How can a few antibody loops hold a surface that is partly greasy, partly charged and partly bare backbone? That was the problem posed by this site on HPr, a bacterial phosphocarrier protein, where strands, loops and helices meet. The binder was a nanobody.

The target sequence: MVEAKVILQNPTGLHARPASIFVTQAAKFKSDIFIVKDGKEVNAKSILNILAIGAKKGDEITLKIAGEDEKEALDTLVKLLEGLNE

The starting nanobody: EVQLVESGGGLVQPGRSLTLSCAASGFTVDDDVGGWYRQAPGKQRELVALIGIKGTKYADSVKGRFTISRDNAKNSIYLQMNSLRPEDTALYYCAKPKGAYVVLRVARNPYWGQGTQVTVSS

In silico complex, binder last:
Amino acid sequence: MVEAKVILQNPTGLHARPASIFVTQAAKFKSDIFIVKDGKEVNAKSILNILAIGAKKGDEITLKIAGEDEKEALDTLVKLLEGLNE
Amino acid sequence: EVQLVESGGGLVQPGRSLTLSCAASGFTVDDDVGGWYRQAPGKQRELVALIGIKGTKYADSVKGRFTISRDNAKNSIYLQMNSLRPEDTALYYCAKPKGAYVVLRVARNPYWGQGTQVTVSS
């Protein structure tokens, strides 16, 4: 299992277009992918779960990935997030 | 123009303390993520501490010894380093990570200062 911690700096947080882009890419990996916020863990391949976690500016989330392609998935998803402007 | 200027480094004995300062210009430090990274000779630059709107984060190797803070009126970020060890010897950089999503390990394409050397030796 691999992890990455992320602080959201955008006004809208992990909502709308960023959430859709993330879930679409996450769904391409075989690994189990979760987002943790305030001790609550949700399936990162589910757009409804991502939106429900309510991540906003200033929040810290943890991306947890476990599976055969976990290292590739972590690298790809971290680069995806770092490249977003919204 | 974004600029970050570090100061406060030096040669100190193990167990002593130093305070690093980072003066920012061309932006405000008030509600952005800012932080300190360090690089020892022959090693990759690593995160030391970050400060954001909702709190602070520290590398495990410095927890309980280092404290990051900021002064919005002076547009500055500080790193209080206590109980210094030889392993803390490094070039310390102030950084303003860019982007909507800041990964705490190493921020991609951040603004960097020129660094201030900290040497901990007997």

Residues are numbered sequentially along each chain, not by an antibody scheme. Every structure and every change in binding came from prediction, not experiment. Each candidate was built on the best design so far and compared with it, and only favored edits were carried forward.

## Candidate 1: Y101F

Y101F, in the binder's CDR3 loop, was disfavored by the calculation. Tyr101 had nestled among target residues including Val6, Leu8, Leu14 and Leu81, and hydrogen-bonded to the backbone of target Gly13. Phenylalanine lacks the hydroxyl, which may have anchored the ring, but this candidate could not be positioned reliably.

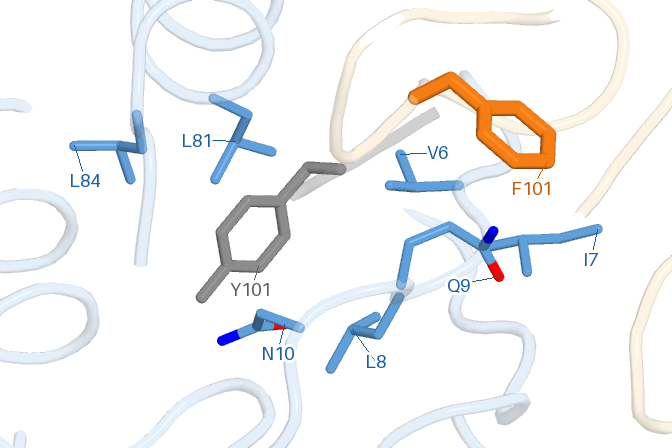
Y101F laid onto the earlier pose near target Val6, Leu8 and Leu81, with the old side chain gray, the new one orange and target residues blue. Dashes in these pictures mark polar contacts in a single prediction; only those that persist from model to model count as bonds in the text.

## Candidate 2: D32N+A107P

The calculation favored D32N+A107P, and both edits stayed. In CDR1, Asn32 only grazed target Gln9, as aspartate had, while Pro107 in CDR3 newly brushed target Glu82. Binder Pro97 and Gly99 gained backbone hydrogen bonds to Gln9. Proline may have steadied the loop, though neither edit could be credited alone.

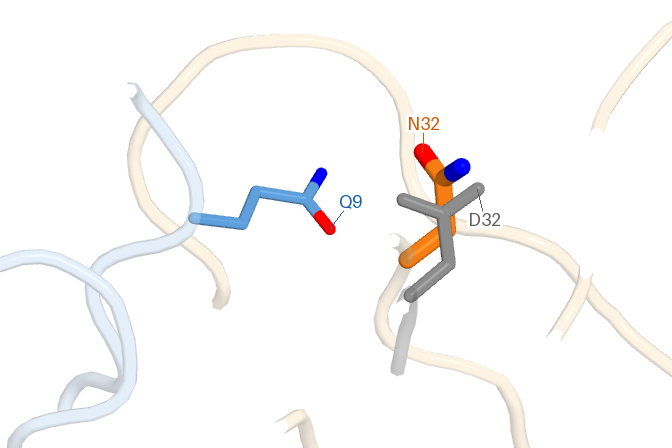
D32N beside target Gln9.

## Candidate 3: G99L

G99L was strongly disfavored. The backbone of binder Gly99 had bonded to target Gln9, and with leucine there, no dependable pose emerged. Perhaps this part of CDR3 needed glycine's small size or its unusual backbone freedom.

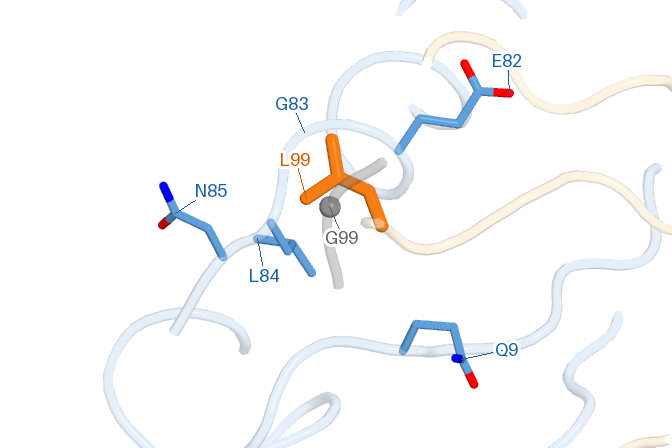
G99L with target Gln9, Leu84 and Asn85.

## Candidate 4: G55V

In CDR2, G55V was favored and joined the best design so far. Gly55 had made no lasting contact, whereas valine rested against target Ile7, plausibly covering an exposed hydrophobic side chain. Binder Lys54 also gained a hydrogen bond to the backbone of target Lys57.

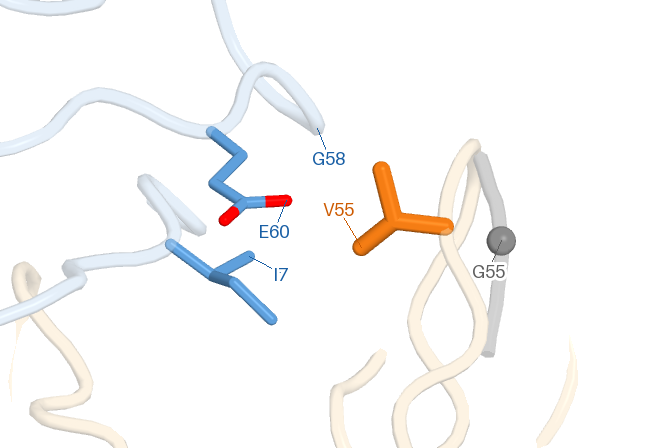
G55V with target Ile7, Gly58 and Glu60.

## Candidate 5: P110A

The calculation also favored P110A, which was kept. Neither residue at this CDR3 position steadily touched the target, but nearby binder Arg108 gained packing against target Glu82. The benefit was probably indirect, through the shape of the loop.

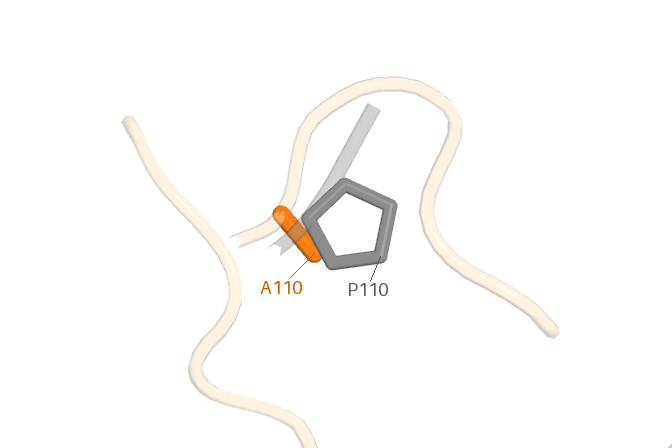
P110A, with no target residue close enough to draw.

## Candidate 6: L104G

L104G was disfavored. Binder Leu104 had paired backbone to backbone with target Lys5 and leaned on Lys5 and Ile7. Glycine held none of these contacts, the pose shifted, and binder Ala100 lost its backbone bond to target Gln9. The flexibility of glycine likely loosened the pairing along the target's strand.

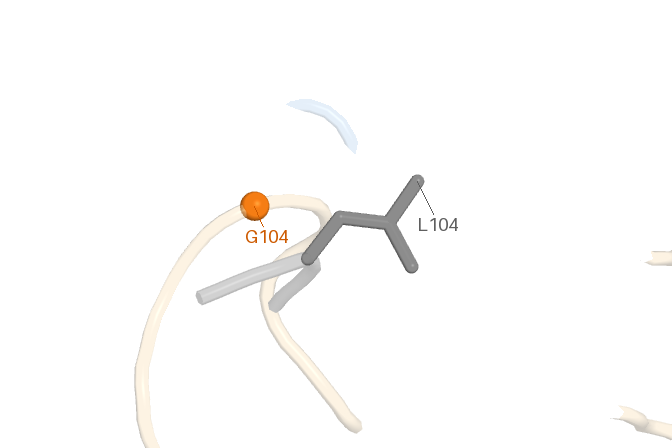
L104G, with the old binder laid onto the new pose and no target residue near enough to show.

## Candidate 7: V33L+V55R

The pair V33L+V55R was strongly disfavored. In CDR1, Leu33 kept valine's contacts with target Gln9 and also reached Ile7, while binder Arg55 lay against target Glu60 instead of Ile7. The salt bridge from binder Asp31 to target Lys57 disappeared. Either larger side chain could have upset the fit.

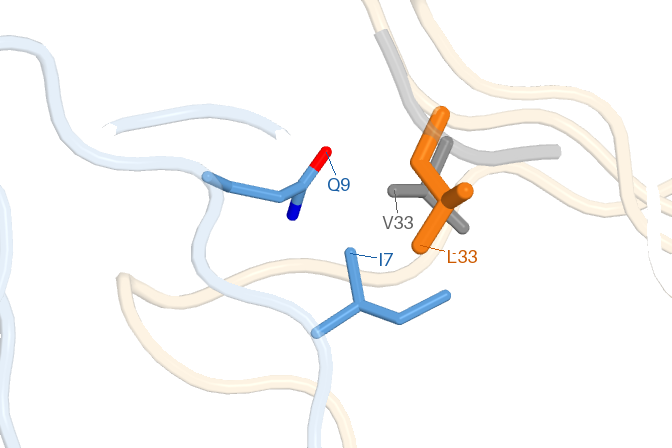
V33L with target Ile7 and Gln9.

## Candidate 8: P107D

The calculation strongly disfavored P107D. Binder Pro107 had only skimmed target Glu82, and aspartate made no stable contact, so the contacts did not explain a penalty this large. Lost loop rigidity, or a negative charge near an acidic helix, might have been responsible.

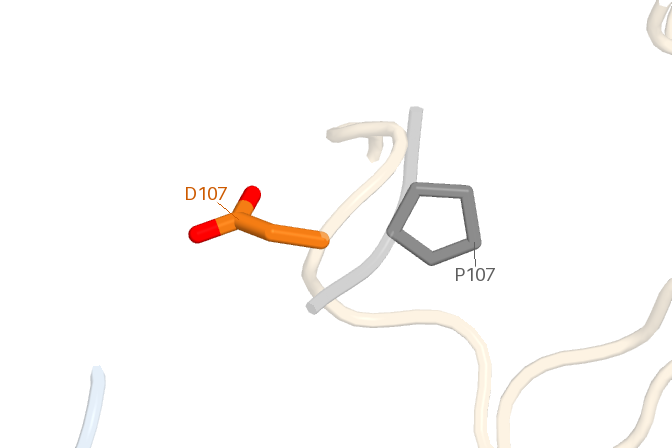
P107D, with the old binder laid onto the new pose and no target residue within drawing range.

## Candidate 9: V55S+V103P

V55S+V103P was heavily disfavored as well. Binder Ser55 gave up target Ile7. In CDR3, Pro103 met Ile7 rather than the target helix, where valine had touched Val78 and Glu82, and binder Tyr101 lost target Val6. Poorer hydrophobic packing was a likely cause, but each edit's share remained unknown.

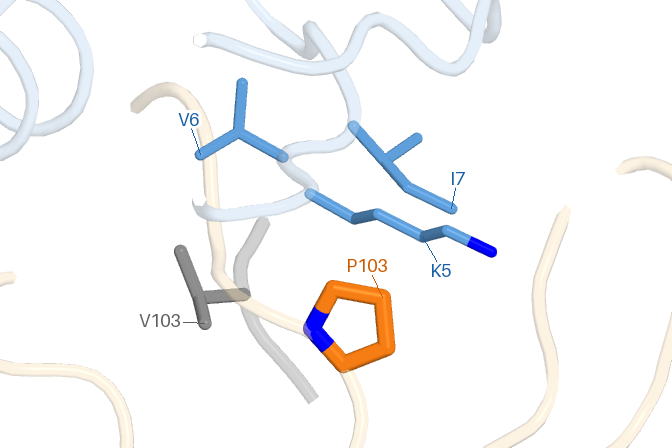
V103P with target Lys5, Val6 and Ile7, the old binder laid onto the new pose.

## Candidate 10: V33K

V33K was disfavored by a wide margin. Binder Lys33 still touched target Gln9 but lacked valine's backbone bond to it. Salt bridges from binder Asp31 to target Lys57 and from binder Lys54 to target Asp59 also vanished. A long, charged side chain apparently disturbed both CDR1 and CDR2.

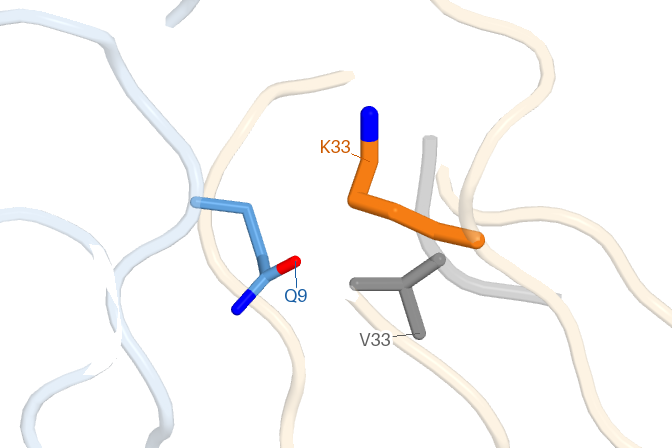
V33K beside target Gln9, the old binder laid onto the new pose.

## Candidate 11: V102L

The calculation disfavored V102L. Leucine preserved this CDR3 position's backbone pairing with target Ile7 and its packing against Gln9, but binder Pro97 lost its bond to Gln9. Valine branches close to the backbone and suits extended strands, which may have mattered here.

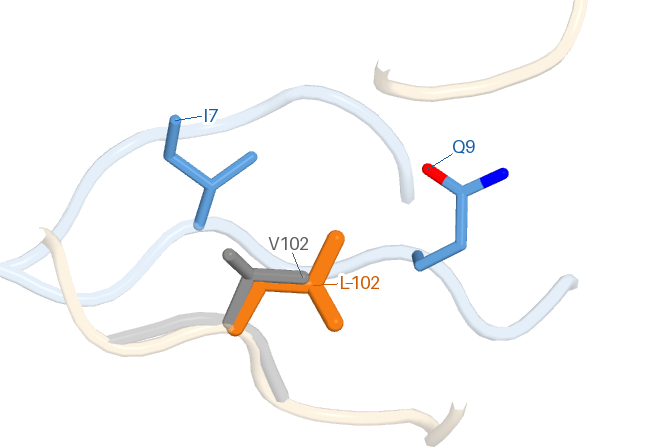
V102L with target Ile7 and Gln9.

## Candidate 12: R105G

R105G was favored, giving a new best design so far. Binder Arg105 had formed a salt bridge with target Glu82, and glycine offered no steady contact in its place. Binder Ile53 gained packing against target Gly58, while binder Leu104 lost target Ile7. These contacts did not readily explain the result, though glycine may have eased strain in CDR3.

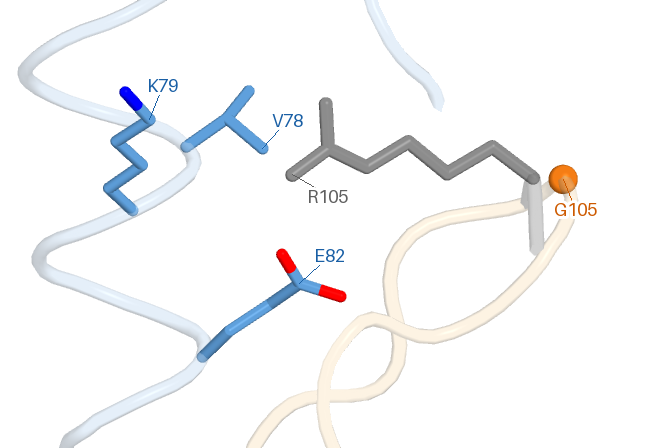
R105G with target Val78, Lys79 and Glu82.

## Candidate 13: R108H

R108H was disfavored by the calculation. Binder Arg108 had made salt bridges to Asp75 and Glu82 on the target helix, despite the like charge of target Lys79 nearby. Histidine hydrogen-bonded to Glu82 but formed neither bridge, presumably because it is shorter and mostly uncharged.

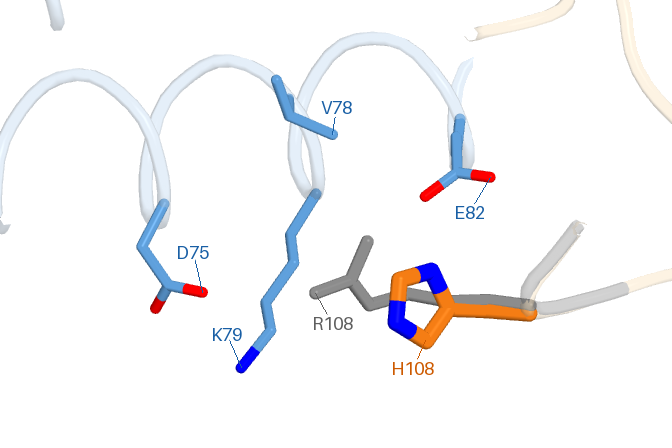
R108H with target Asp75, Lys79 and Glu82.

## Candidate 14: K57N

The calculation strongly disfavored K57N. The binder's Lys57, in CDR2, had formed a salt bridge with Glu60 on a target strand. Short, neutral asparagine found no lasting partner, so the lost charge pair was the simplest explanation.

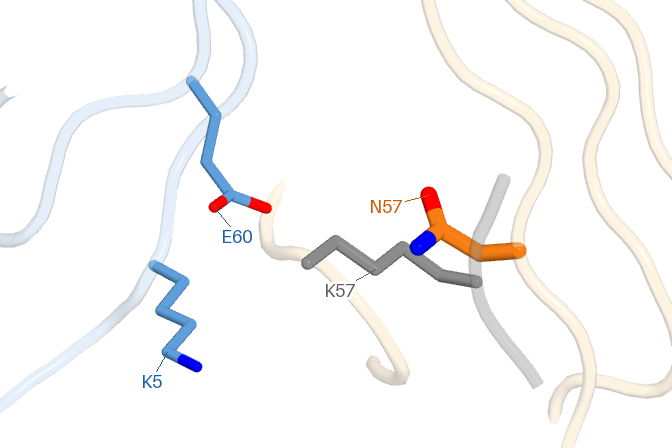
Binder edit K57N with target Lys5 and Glu60.

## Candidate 15: A100V+V103P

Together, A100V+V103P were disfavored. Both CDR3 positions kept their packing partners, but Val100 lacked alanine's backbone bond to target Leu84, and binder Val33, Pro97 and Gly99 all lost their bonds to target Gln9. Either the added bulk or proline's constraint could have distorted the loop.

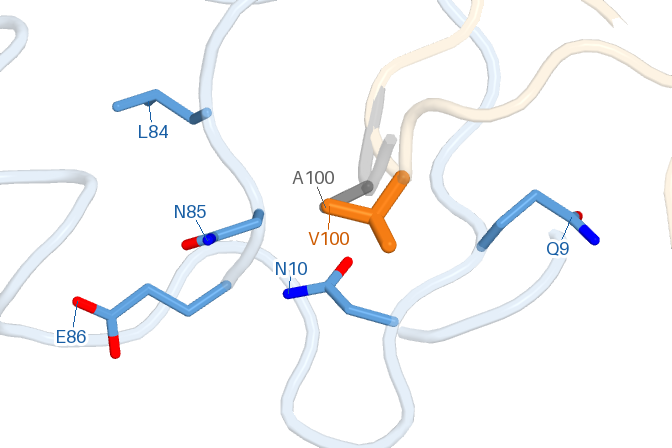
A100V with target Gln9, Asn10, Leu84, Asn85 and Glu86.

## Candidate 16: Y101V

Y101V was strongly disfavored. Binder Val101 still touched target Val6, Leu8 and Leu81, but no longer reached Leu14 or Pro18, or bonded to the backbone of Gly13 and Glu86. Hydrogen bonds around target Gln9 fell away too. Taken with Y101F, this suggested that the pocket called for both tyrosine's reach and its hydroxyl.

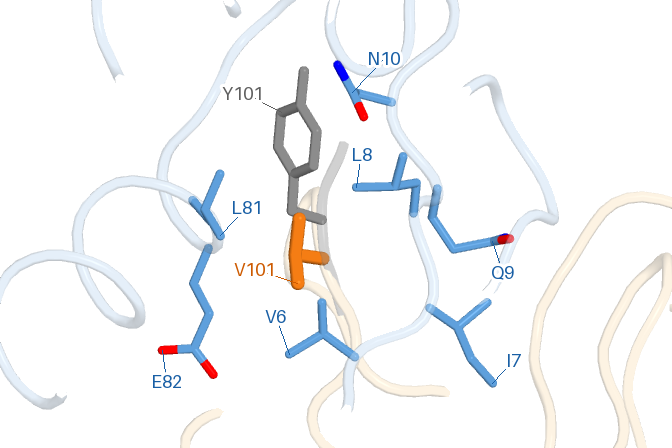
Y101V with target Val6, Leu8, Leu81 and Glu82.

## Candidate 17: V102L

V102L, now in a binder carrying Gly105, was again disfavored. Leucine added packing against target Ile7, yet binder Val33 and Pro97 lost their backbone bonds to target Gln9. The extra hydrophobic contact seemingly did not repay that disturbance.

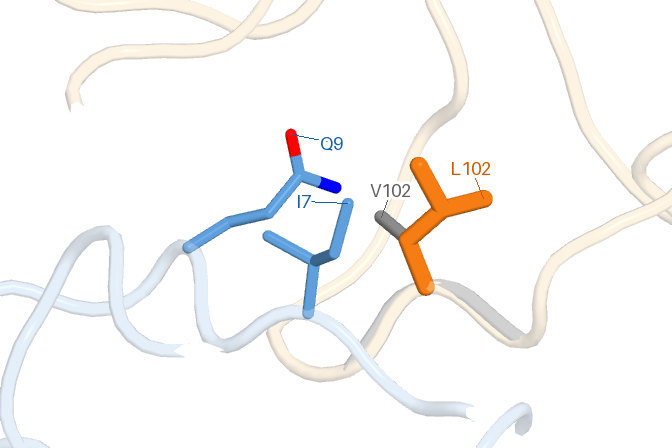
V102L beside target Ile7 and Gln9.

## What the predictions favored

The best design overall carried D32N+G55V+R105G+A107P+P110A. The calculation strongly favored it over the start, and its interface was predicted with confidence.

Its sequence: EVQLVESGGGLVQPGRSLTLSCAASGFTVDDNVGGWYRQAPGKQRELVALIGIKVTKYADSVKGRFTISRDNAKNSIYLQMNSLRPEDTALYYCAKPKGAYVVLGVPRNAYWGQGTQVTVSS

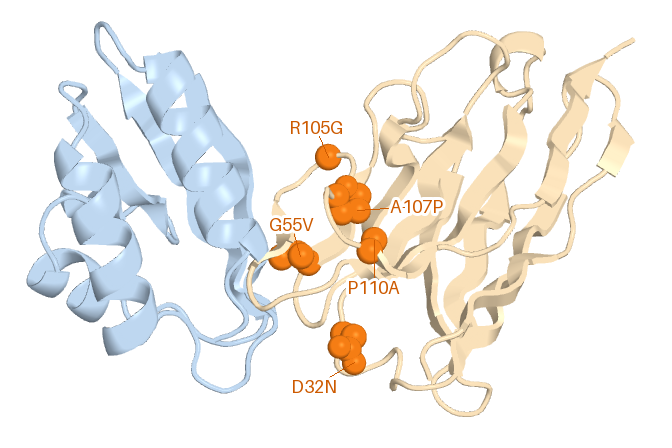
The whole final complex, with the target pale blue, the binder pale orange and side chains that differ from the start as orange spheres.

So what did this target want? The predictions favored a CDR3 whose backbone paired with the target's, through binder Ala100, Val102 and Leu104, with Tyr101 set into a hydrophobic pocket and hydrogen-bonded there. They favored compact binder residues around target Gln9, notably Val33, Gly99 and Val102, and a modest hydrophobic side chain, Val55, over target Ile7. Binder Val103 lay against the helix.

Charge was favored selectively. Long, positive side chains were preferred at binder Lys57, facing target Glu60, and binder Arg108, facing target Asp75 and Glu82, while binder Asp31 and Lys54 supplied further salt bridges. At binder position 105, however, glycine was preferred to a salt bridge. Along with the preferences for Pro107 and Ala110, that suggested loop shape mattered even where contact was scant.

The predictions argued against trimming binder Tyr101 or Leu104, removing the positive charge at binder position 57 or 108, placing aspartate at 107, or adding bulk around target Gln9.